# A nanobody against Bacillus subtilis frataxin

The starting design was a nanobody (VHH) modelled against frataxin, an intracellular iron chaperone from Bacillus subtilis. It sat across a helix near the target's C-terminus and reached over to a neighbouring helix end and loop. All structures and outcomes were computed rather than measured, with a model's scoring of the interface used to judge each mutation.

Target sequence: MDVFSEYLAGIADPFHRERTEEVLTWIKNKYPNLHTEIKWNQPMFTDHGTFIIGFSVSKKHLAVAPEKVTIAHVEDDIVKAGYDYTEQLIRIPWNGPVDYTLLEKMIEFNILDKADCSTFWRK

Starting design: QLQLVESGGGLVQAGGSLRLSCTASGSIRSMGWFRQGPGKEREFVAYIEGAGGSTYYADSVKGRFTISRDNAKNTLYLQMNSLKSEDTAVYYCAAIGWDPADSKLVWGKGTRVTVSS

In silico complex, binder last:
Amino acid sequence: MDVFSEYLAGIADPFHRERTEEVLTWIKNKYPNLHTEIKWNQPMFTDHGTFIIGFSVSKKHLAVAPEKVTIAHVEDDIVKAGYDYTEQLIRIPWNGPVDYTLLEKMIEFNILDKADCSTFWRK
Amino acid sequence: QLQLVESGGGLVQAGGSLRLSCTASGSIRSMGWFRQGPGKEREFVAYIEGAGGSTYYADSVKGRFTISRDNAKNTLYLQMNSLKSEDTAVYYCAAIGWDPADSKLVWGKGTRVTVSS
């Protein structure tokens, strides 16, 4: 199917697996020009070789990694969504809704802000 | 396919003002301005979200430049005030379209701004 299939199969909880697949598929469909890959056992999306957004699964949440600059940029939106967060991660609880507008803002900010970025991470 | 056309560049005295426009051939989501000065790499200037209209600026232009958009005209603006010689550059518009096939970042061909003393 695609690069995410083996990763998804490894998620033991079927509700966590289904939610994670829904989010990854939504991004693939909305941003078909982003490259999909697994690095460090985490699904992620890149653009011209630079990191855009990545995900990891824990017991209580789907963690979203959009880089520190992007979390700072969307901090008010994270608070409005009611999500816990750190400087590097946003935590989407399994038992609550996914804020797809927030995902859209982070992805598009990174596509534009990193348009000329030649390294995997921001410097 | 989405196309972007910048206009409004020209020669202006330091301390002066200039307004750039970028007209898109179709509906656009997130948009930004970049610039490339003589002998320099292209750099980010300003960003405006497709939804909500939130903006973000490079530190070098904060307080002097304002990005805005008119969705009815598919047009992005950059109001540049208190211009300095270091603002001399070719200014590029960039945008993401609403069509998933146009989700890749699209660039205009640029408009030249020269700030003289």

Residues are numbered sequentially along each chain, without an antibody numbering scheme. The binder's Phe34, Tyr47, Tyr56, Ile96, Leu105 and Trp107 covered a nonpolar patch formed by target Phe109, Ile111, Leu112 and Ala115. Around it, binder Arg29, Arg42 and Glu49 made salt bridges with target Glu108, Asp116 and Lys105, respectively. Part of the third binding loop, CDR3, rested against the target from Tyr31 to Asn33.

## CDR2 and the CDR3 edge

The first variant changed Ala51 to Asp in the binder's CDR2, and it ranked better than the start. Both side chains only grazed target Lys105, though a carboxylate could be attracted to that lysine from a distance. Elsewhere, binder Arg29 gained a salt bridge with target Glu104 and binder Phe44 settled against target Asp113, while binder Ser103 slipped off target Tyr31. The benefit may therefore have been indirect. Asp51 was carried forward.

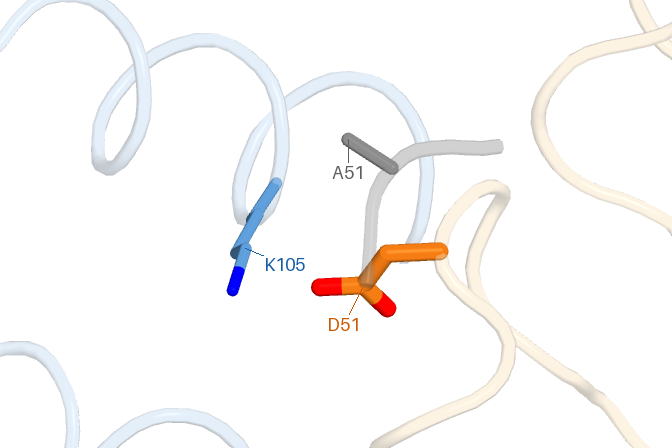
Ala51 to Asp beside target Lys105, with the old side chain in gray, the new one in orange and the target in blue. Dashes in these pictures mark polar contacts in a single prediction; the text counts only contacts that most of the models share.

Glu49 to Ile in CDR2 and Lys104 to Pro in CDR3 were tried together, and the pair ranked far worse than the best design so far. Glu49 had hydrogen-bonded to target His73 and paired with target Lys105, while Lys104 had lain against target Asn33. The model could not place the variant with confidence, so its contacts offered no explanation. Proline may have distorted the loop, but this variant could not separate the two mutations, and it was dropped.

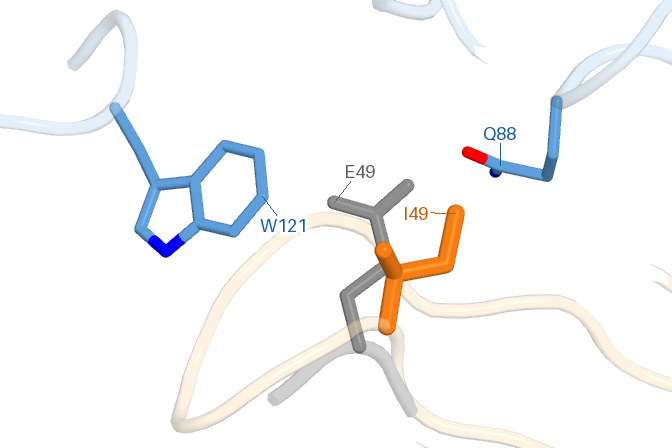
Glu49 to Ile, with the earlier binder overlaid on the new pose and target Gln88 and Trp121 drawn.

Tyr56 to Phe, on the binder strand following CDR2, was predicted to be harmless but brought no gain. The ring still met target Phe109, although it lost touch with target Val69, which suggests that the hydroxyl contributed little. Binder Arg29 also gave up its salt bridge with target Glu104 and leaned on target Tyr31, with no evident net cost. Tyr56 stayed.

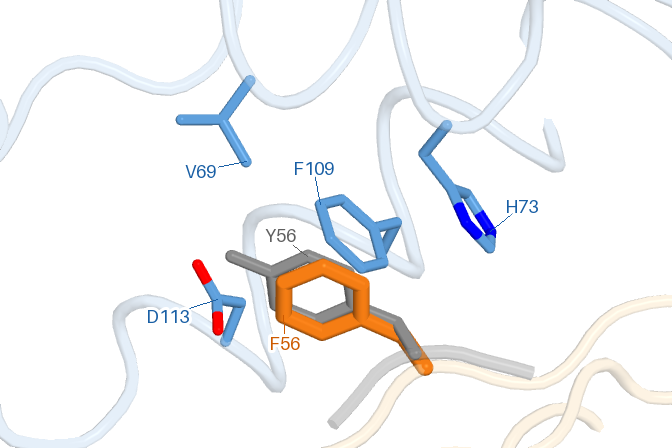
Tyr56 to Phe, shown with target Val69, His73, Phe109 and Asp113.

Changing Ser103 to Thr in CDR3 left the ranking about the same. Both small alcohols only skimmed the target from Lys30 to Asn33, so the added methyl group apparently found little to do. The salt bridge from binder Arg29 to target Glu104 again disappeared without an evident penalty. Serine was retained.

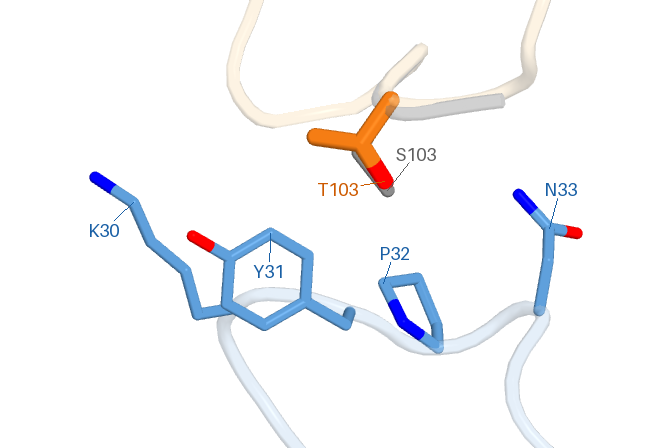
Ser103 to Thr near target Lys30, Tyr31, Pro32 and Asn33.

With Lys104 to Leu as its only mutation, the binder was far less likely to bind, by the model. The lysine had rested on target Asn33, whereas the leucine variant had no reliable placement. A branched, nonpolar side chain may suit this polar edge less well than a flexible, charged one. Lys104 stayed, and its loss now looked sufficient to explain the earlier double mutant's result.

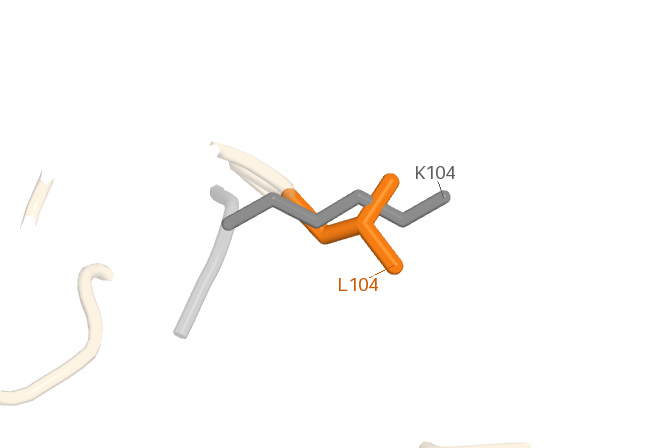
Lys104 to Leu, with the earlier binder overlaid on the new pose and no target residue close enough to draw.

## Around the target's Lys105 and Leu112

Met31 to Leu, at the end of the binder's CDR1, was inferior by the score. Either residue made only marginal contact with target Leu112. Binder Leu105 gained contact with target Ile111 and binder Arg29 lost its bridge to target Glu104, but these shifts did not explain the decline. This position usually points into a nanobody's core, so leucine's branching may have disturbed the support beneath the loops. The mutation was discarded.

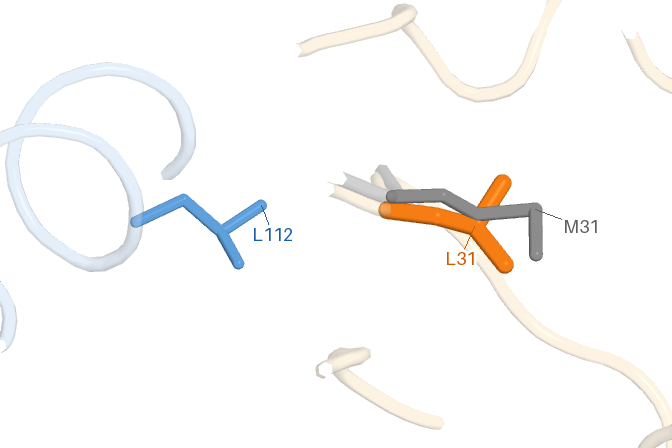
Met31 to Leu, shown with target Leu112.

The next variant combined Met31 to Ala with Glu49 to Ile, and it ranked far better. Ala31 remained at the fringe of target Leu112. Ile49 gave up the glutamate's hydrogen bond to target His73 and salt bridge with target Lys105, and lay against target Lys105 and Glu108. It also removed a negative charge that had sat close to target Asp77. Nearby, binder Tyr47 gained packing and a hydrogen bond with target Asp113, and binder Ser54 hydrogen-bonded to target Lys105, although binder Phe34, Arg42 and Phe44 each lost some packing.

Burying a carboxylate near another acid can cost more than a salt bridge repays, whereas isoleucine can rest on the hydrocarbon stems of charged side chains. The smaller Ala31 may also have let the loops settle. Neither mutation could be credited alone, and both were carried forward.

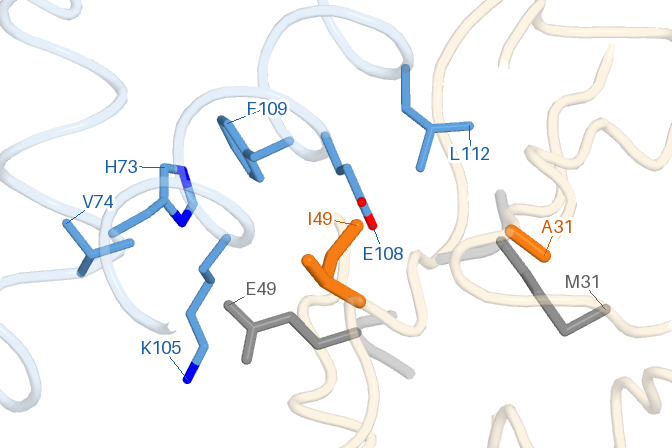
Glu49 to Ile and Met31 to Ala, with target His73, Val74, Lys105, Glu108, Phe109 and Leu112.

Ile49 to Trp together with Lys104 to Ser was predicted to be very harmful. The tryptophan kept contact with target Lys105 and Glu108 and extended to target Glu104. The serine hydrogen-bonded to target Asp47 in place of the lysine's contact with target Asn33. Some packing returned elsewhere, but binder Tyr47 lost its hydrogen bond to target Asp113, and binder Arg29 lost contacts with the helix. Removing Lys104 was a plausible cause, given the leucine result, though tryptophan's bulk could have contributed. Neither mutation was kept.

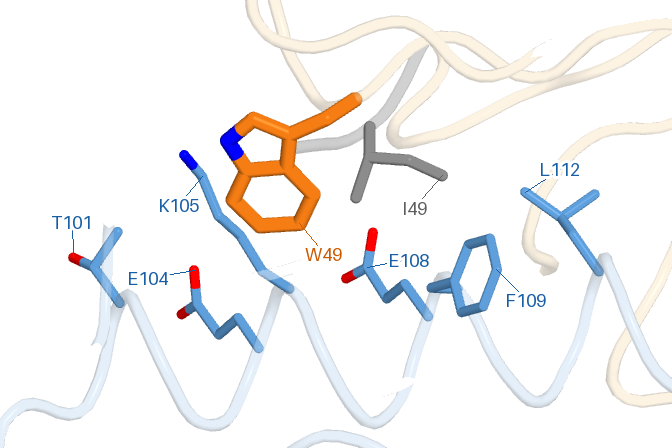
Ile49 to Trp among target Thr101, Glu104, Lys105, Glu108, Phe109 and Leu112.

In CDR3, Leu105 to Ile ranked worse. Leucine had reached both Ile111 and Leu112 of the target, while isoleucine reached only Leu112, and binder Phe34 lost its own contact with that residue. Moving the branch closer to the backbone probably spoiled the fit, even with size and nonpolar character unchanged. Leu105 remained.

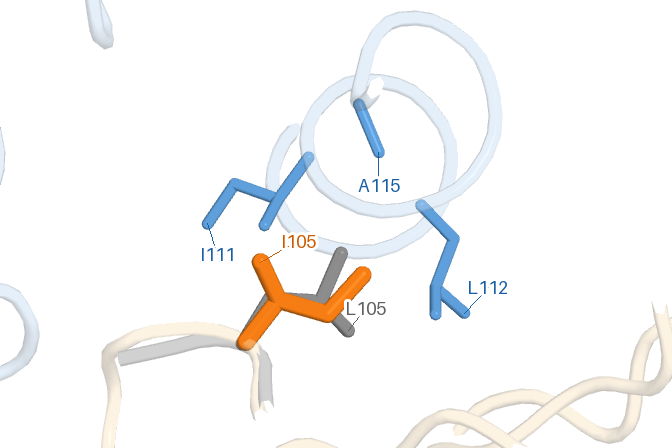
Leu105 to Ile beside target Ile111, Leu112 and Ala115.

Pairing Lys104 to Ser with Leu105 to Tyr gave a binder that was far inferior by the score. The original neighbours had linked two parts of the target, with Lys104 on Asn33 and Leu105 on Ile111 and Leu112. The variant's pose was too uncertain to interpret. Loss of the lysine, crowding by the aromatic ring or both could have been responsible, and the pair was set aside.

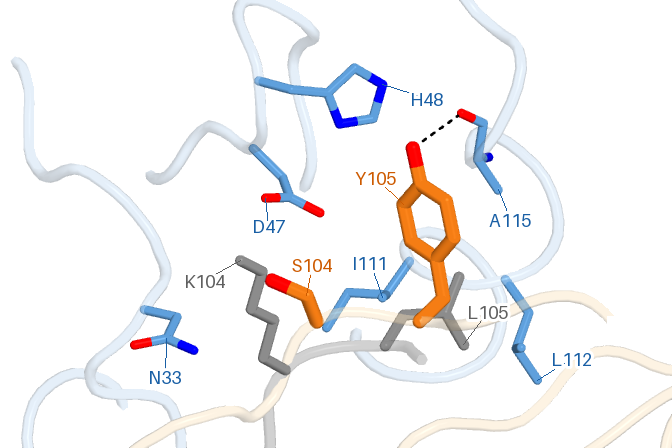
Leu105 to Tyr and Lys104 to Ser, with target Asn33, Asp47, His48, Ile111, Leu112 and Ala115.

## The CDR1 side

Ala31 to Leu in the binder was expected to hurt. Like alanine, leucine scarcely reached target Leu112. Binder Ile49 shifted from target Glu108 to Phe109, and binder Tyr56 gained a hydrogen bond to the backbone of target His73, neither of which clearly accounted for the result. Leucine had now ranked below both methionine and alanine here, suggesting a poor fit within the binder. Ala31 was kept.

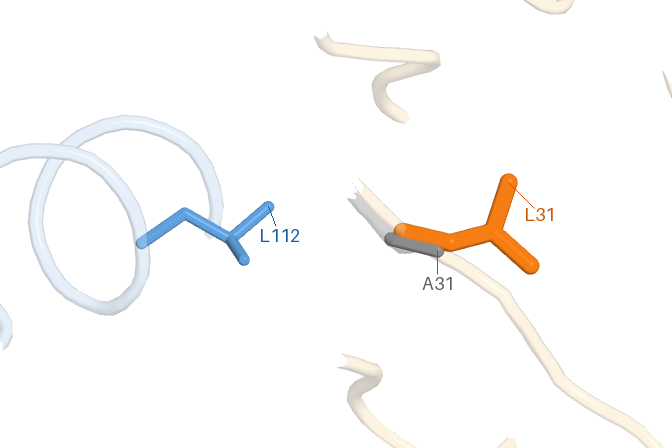
Ala31 to Leu, shown with target Leu112.

Arg29 to Ser in CDR1 was slightly superior by the score. Arginine had formed salt bridges with target Glu104 and Glu108, but it had also placed a positive charge near target Lys30. Serine replaced these interactions with a hydrogen bond to Glu108, while binder Ile49 moved from target Glu108 to Phe109. Exposed salt bridges are often worth little, so relief from repulsion may have narrowly outweighed their loss. This became the best design so far.

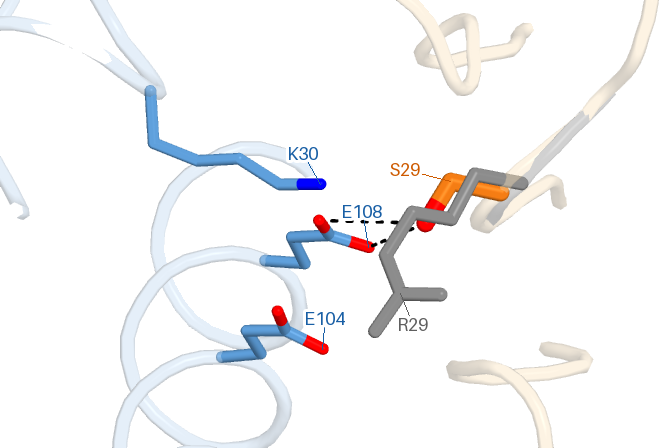
Arg29 to Ser near target Lys30, Glu104 and Glu108.

## CDR3 and the framework face

The binder's Ser103 to Asn mutation was predicted to be harmful. Asparagine preserved the serine's contact with target Tyr31 and added a hydrogen bond to the backbone of target Lys30, so the contacts did not explain the decline. Stripping water from the larger amide may have cost more than the bond returned. Ser103 stayed.

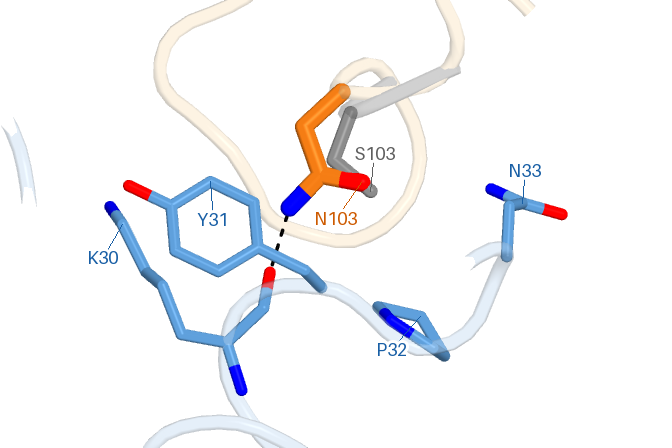
Ser103 to Asn beside target Lys30, Tyr31, Pro32 and Asn33.

Asp99 to Ser, also in CDR3, made no appreciable difference to the ranking. Neither side chain held a consistent contact with the target, which probably explains why removing the charge mattered so little. The mutation was not adopted.

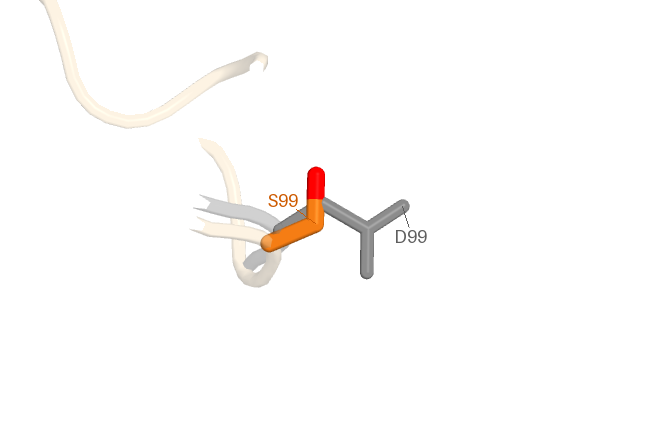
Asp99 to Ser, with no target residue near enough to draw.

Near the base of CDR3, Ile96 to Trp made the design far less likely to bind, by the model. Isoleucine had fitted against target Glu108 and Ile111, and no dependable pose emerged for its replacement. The large indole probably could not be accommodated so close to the helix. Ile96 was retained.

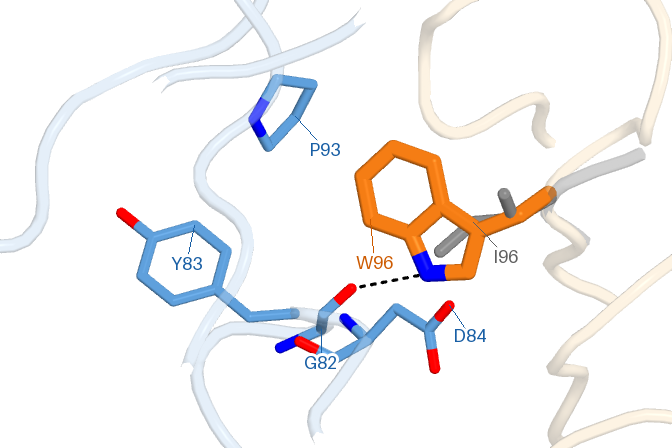
Ile96 to Trp, with the earlier binder overlaid on the new pose and target Gly82, Tyr83, Asp84 and Pro93 drawn.

Tyr47 to Lys, where the binder's framework leads into CDR2, ranked worse. Tyrosine had covered target Phe109, Leu112 and Asp113 while hydrogen-bonding to the aspartate. Lysine still touched Phe109 and formed a salt bridge with Asp113, but it no longer lay against Leu112. The charge pair apparently could not replace the ring's broad contact, and Tyr47 stayed.

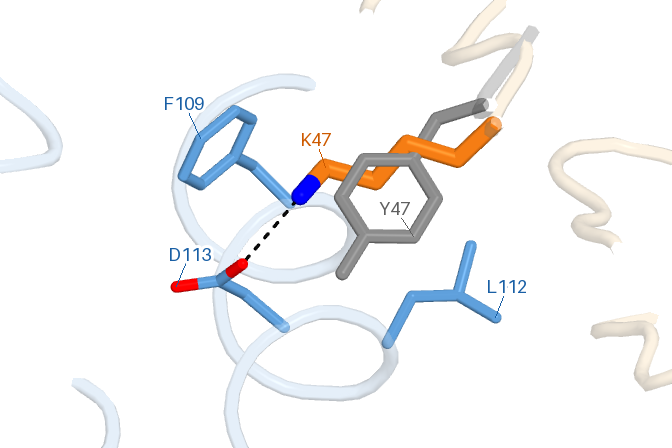
Tyr47 to Lys, shown with target Phe109, Leu112 and Asp113.

## The interface as a whole

The best design overall was the Arg29 to Ser variant, which also carried Met31 to Ala, Glu49 to Ile and Ala51 to Asp. It ranked far better than the start, and its interface was predicted with confidence.

Final design: QLQLVESGGGLVQAGGSLRLSCTASGSISSAGWFRQGPGKEREFVAYIIGDGGSTYYADSVKGRFTISRDNAKNTLYLQMNSLKSEDTAVYYCAAIGWDPADSKLVWGKGTRVTVSS

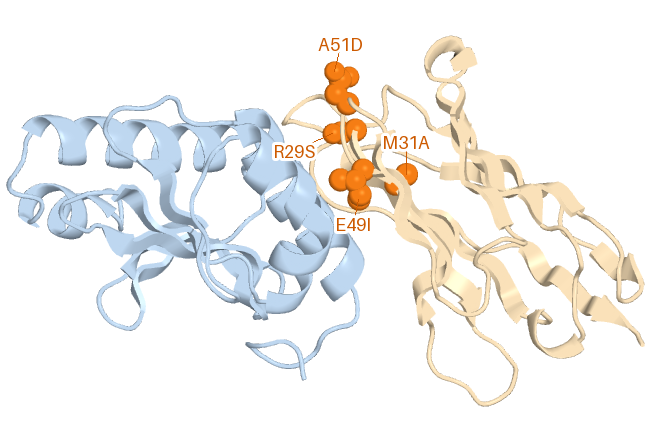
The final complex, with the target in pale blue, the binder in pale orange and the side chains that differ from the start as orange spheres.

The predictions favored a closely fitted nonpolar surface over target Phe109, Ile111, Leu112 and Ala115. Binder Ile96 and Leu105 supplied the aliphatic shapes, flanked by Phe34 and Trp107. Tyr47 combined an aromatic ring with a hydrogen bond to target Asp113, and either tyrosine or phenylalanine served at binder position 56.

Around that patch, the model preferred Lys104 against target Asn33, Asp51 near target Lys105 and, by a slight margin, a small neutral Ser29 beside target Glu108. Nonpolar Ile49 and small Ala31 were favored as a pair. Serine was tolerated at binder position 99, as was threonine at 103.

The predictions argued most strongly against replacing binder Lys104 or putting tryptophan at 96, and also against leucine at 31, lysine at 47, asparagine at 103 and isoleucine at 105. On this surface, they favored preserving the fit and keeping like charges apart over simply adding hydrogen bonds or salt bridges.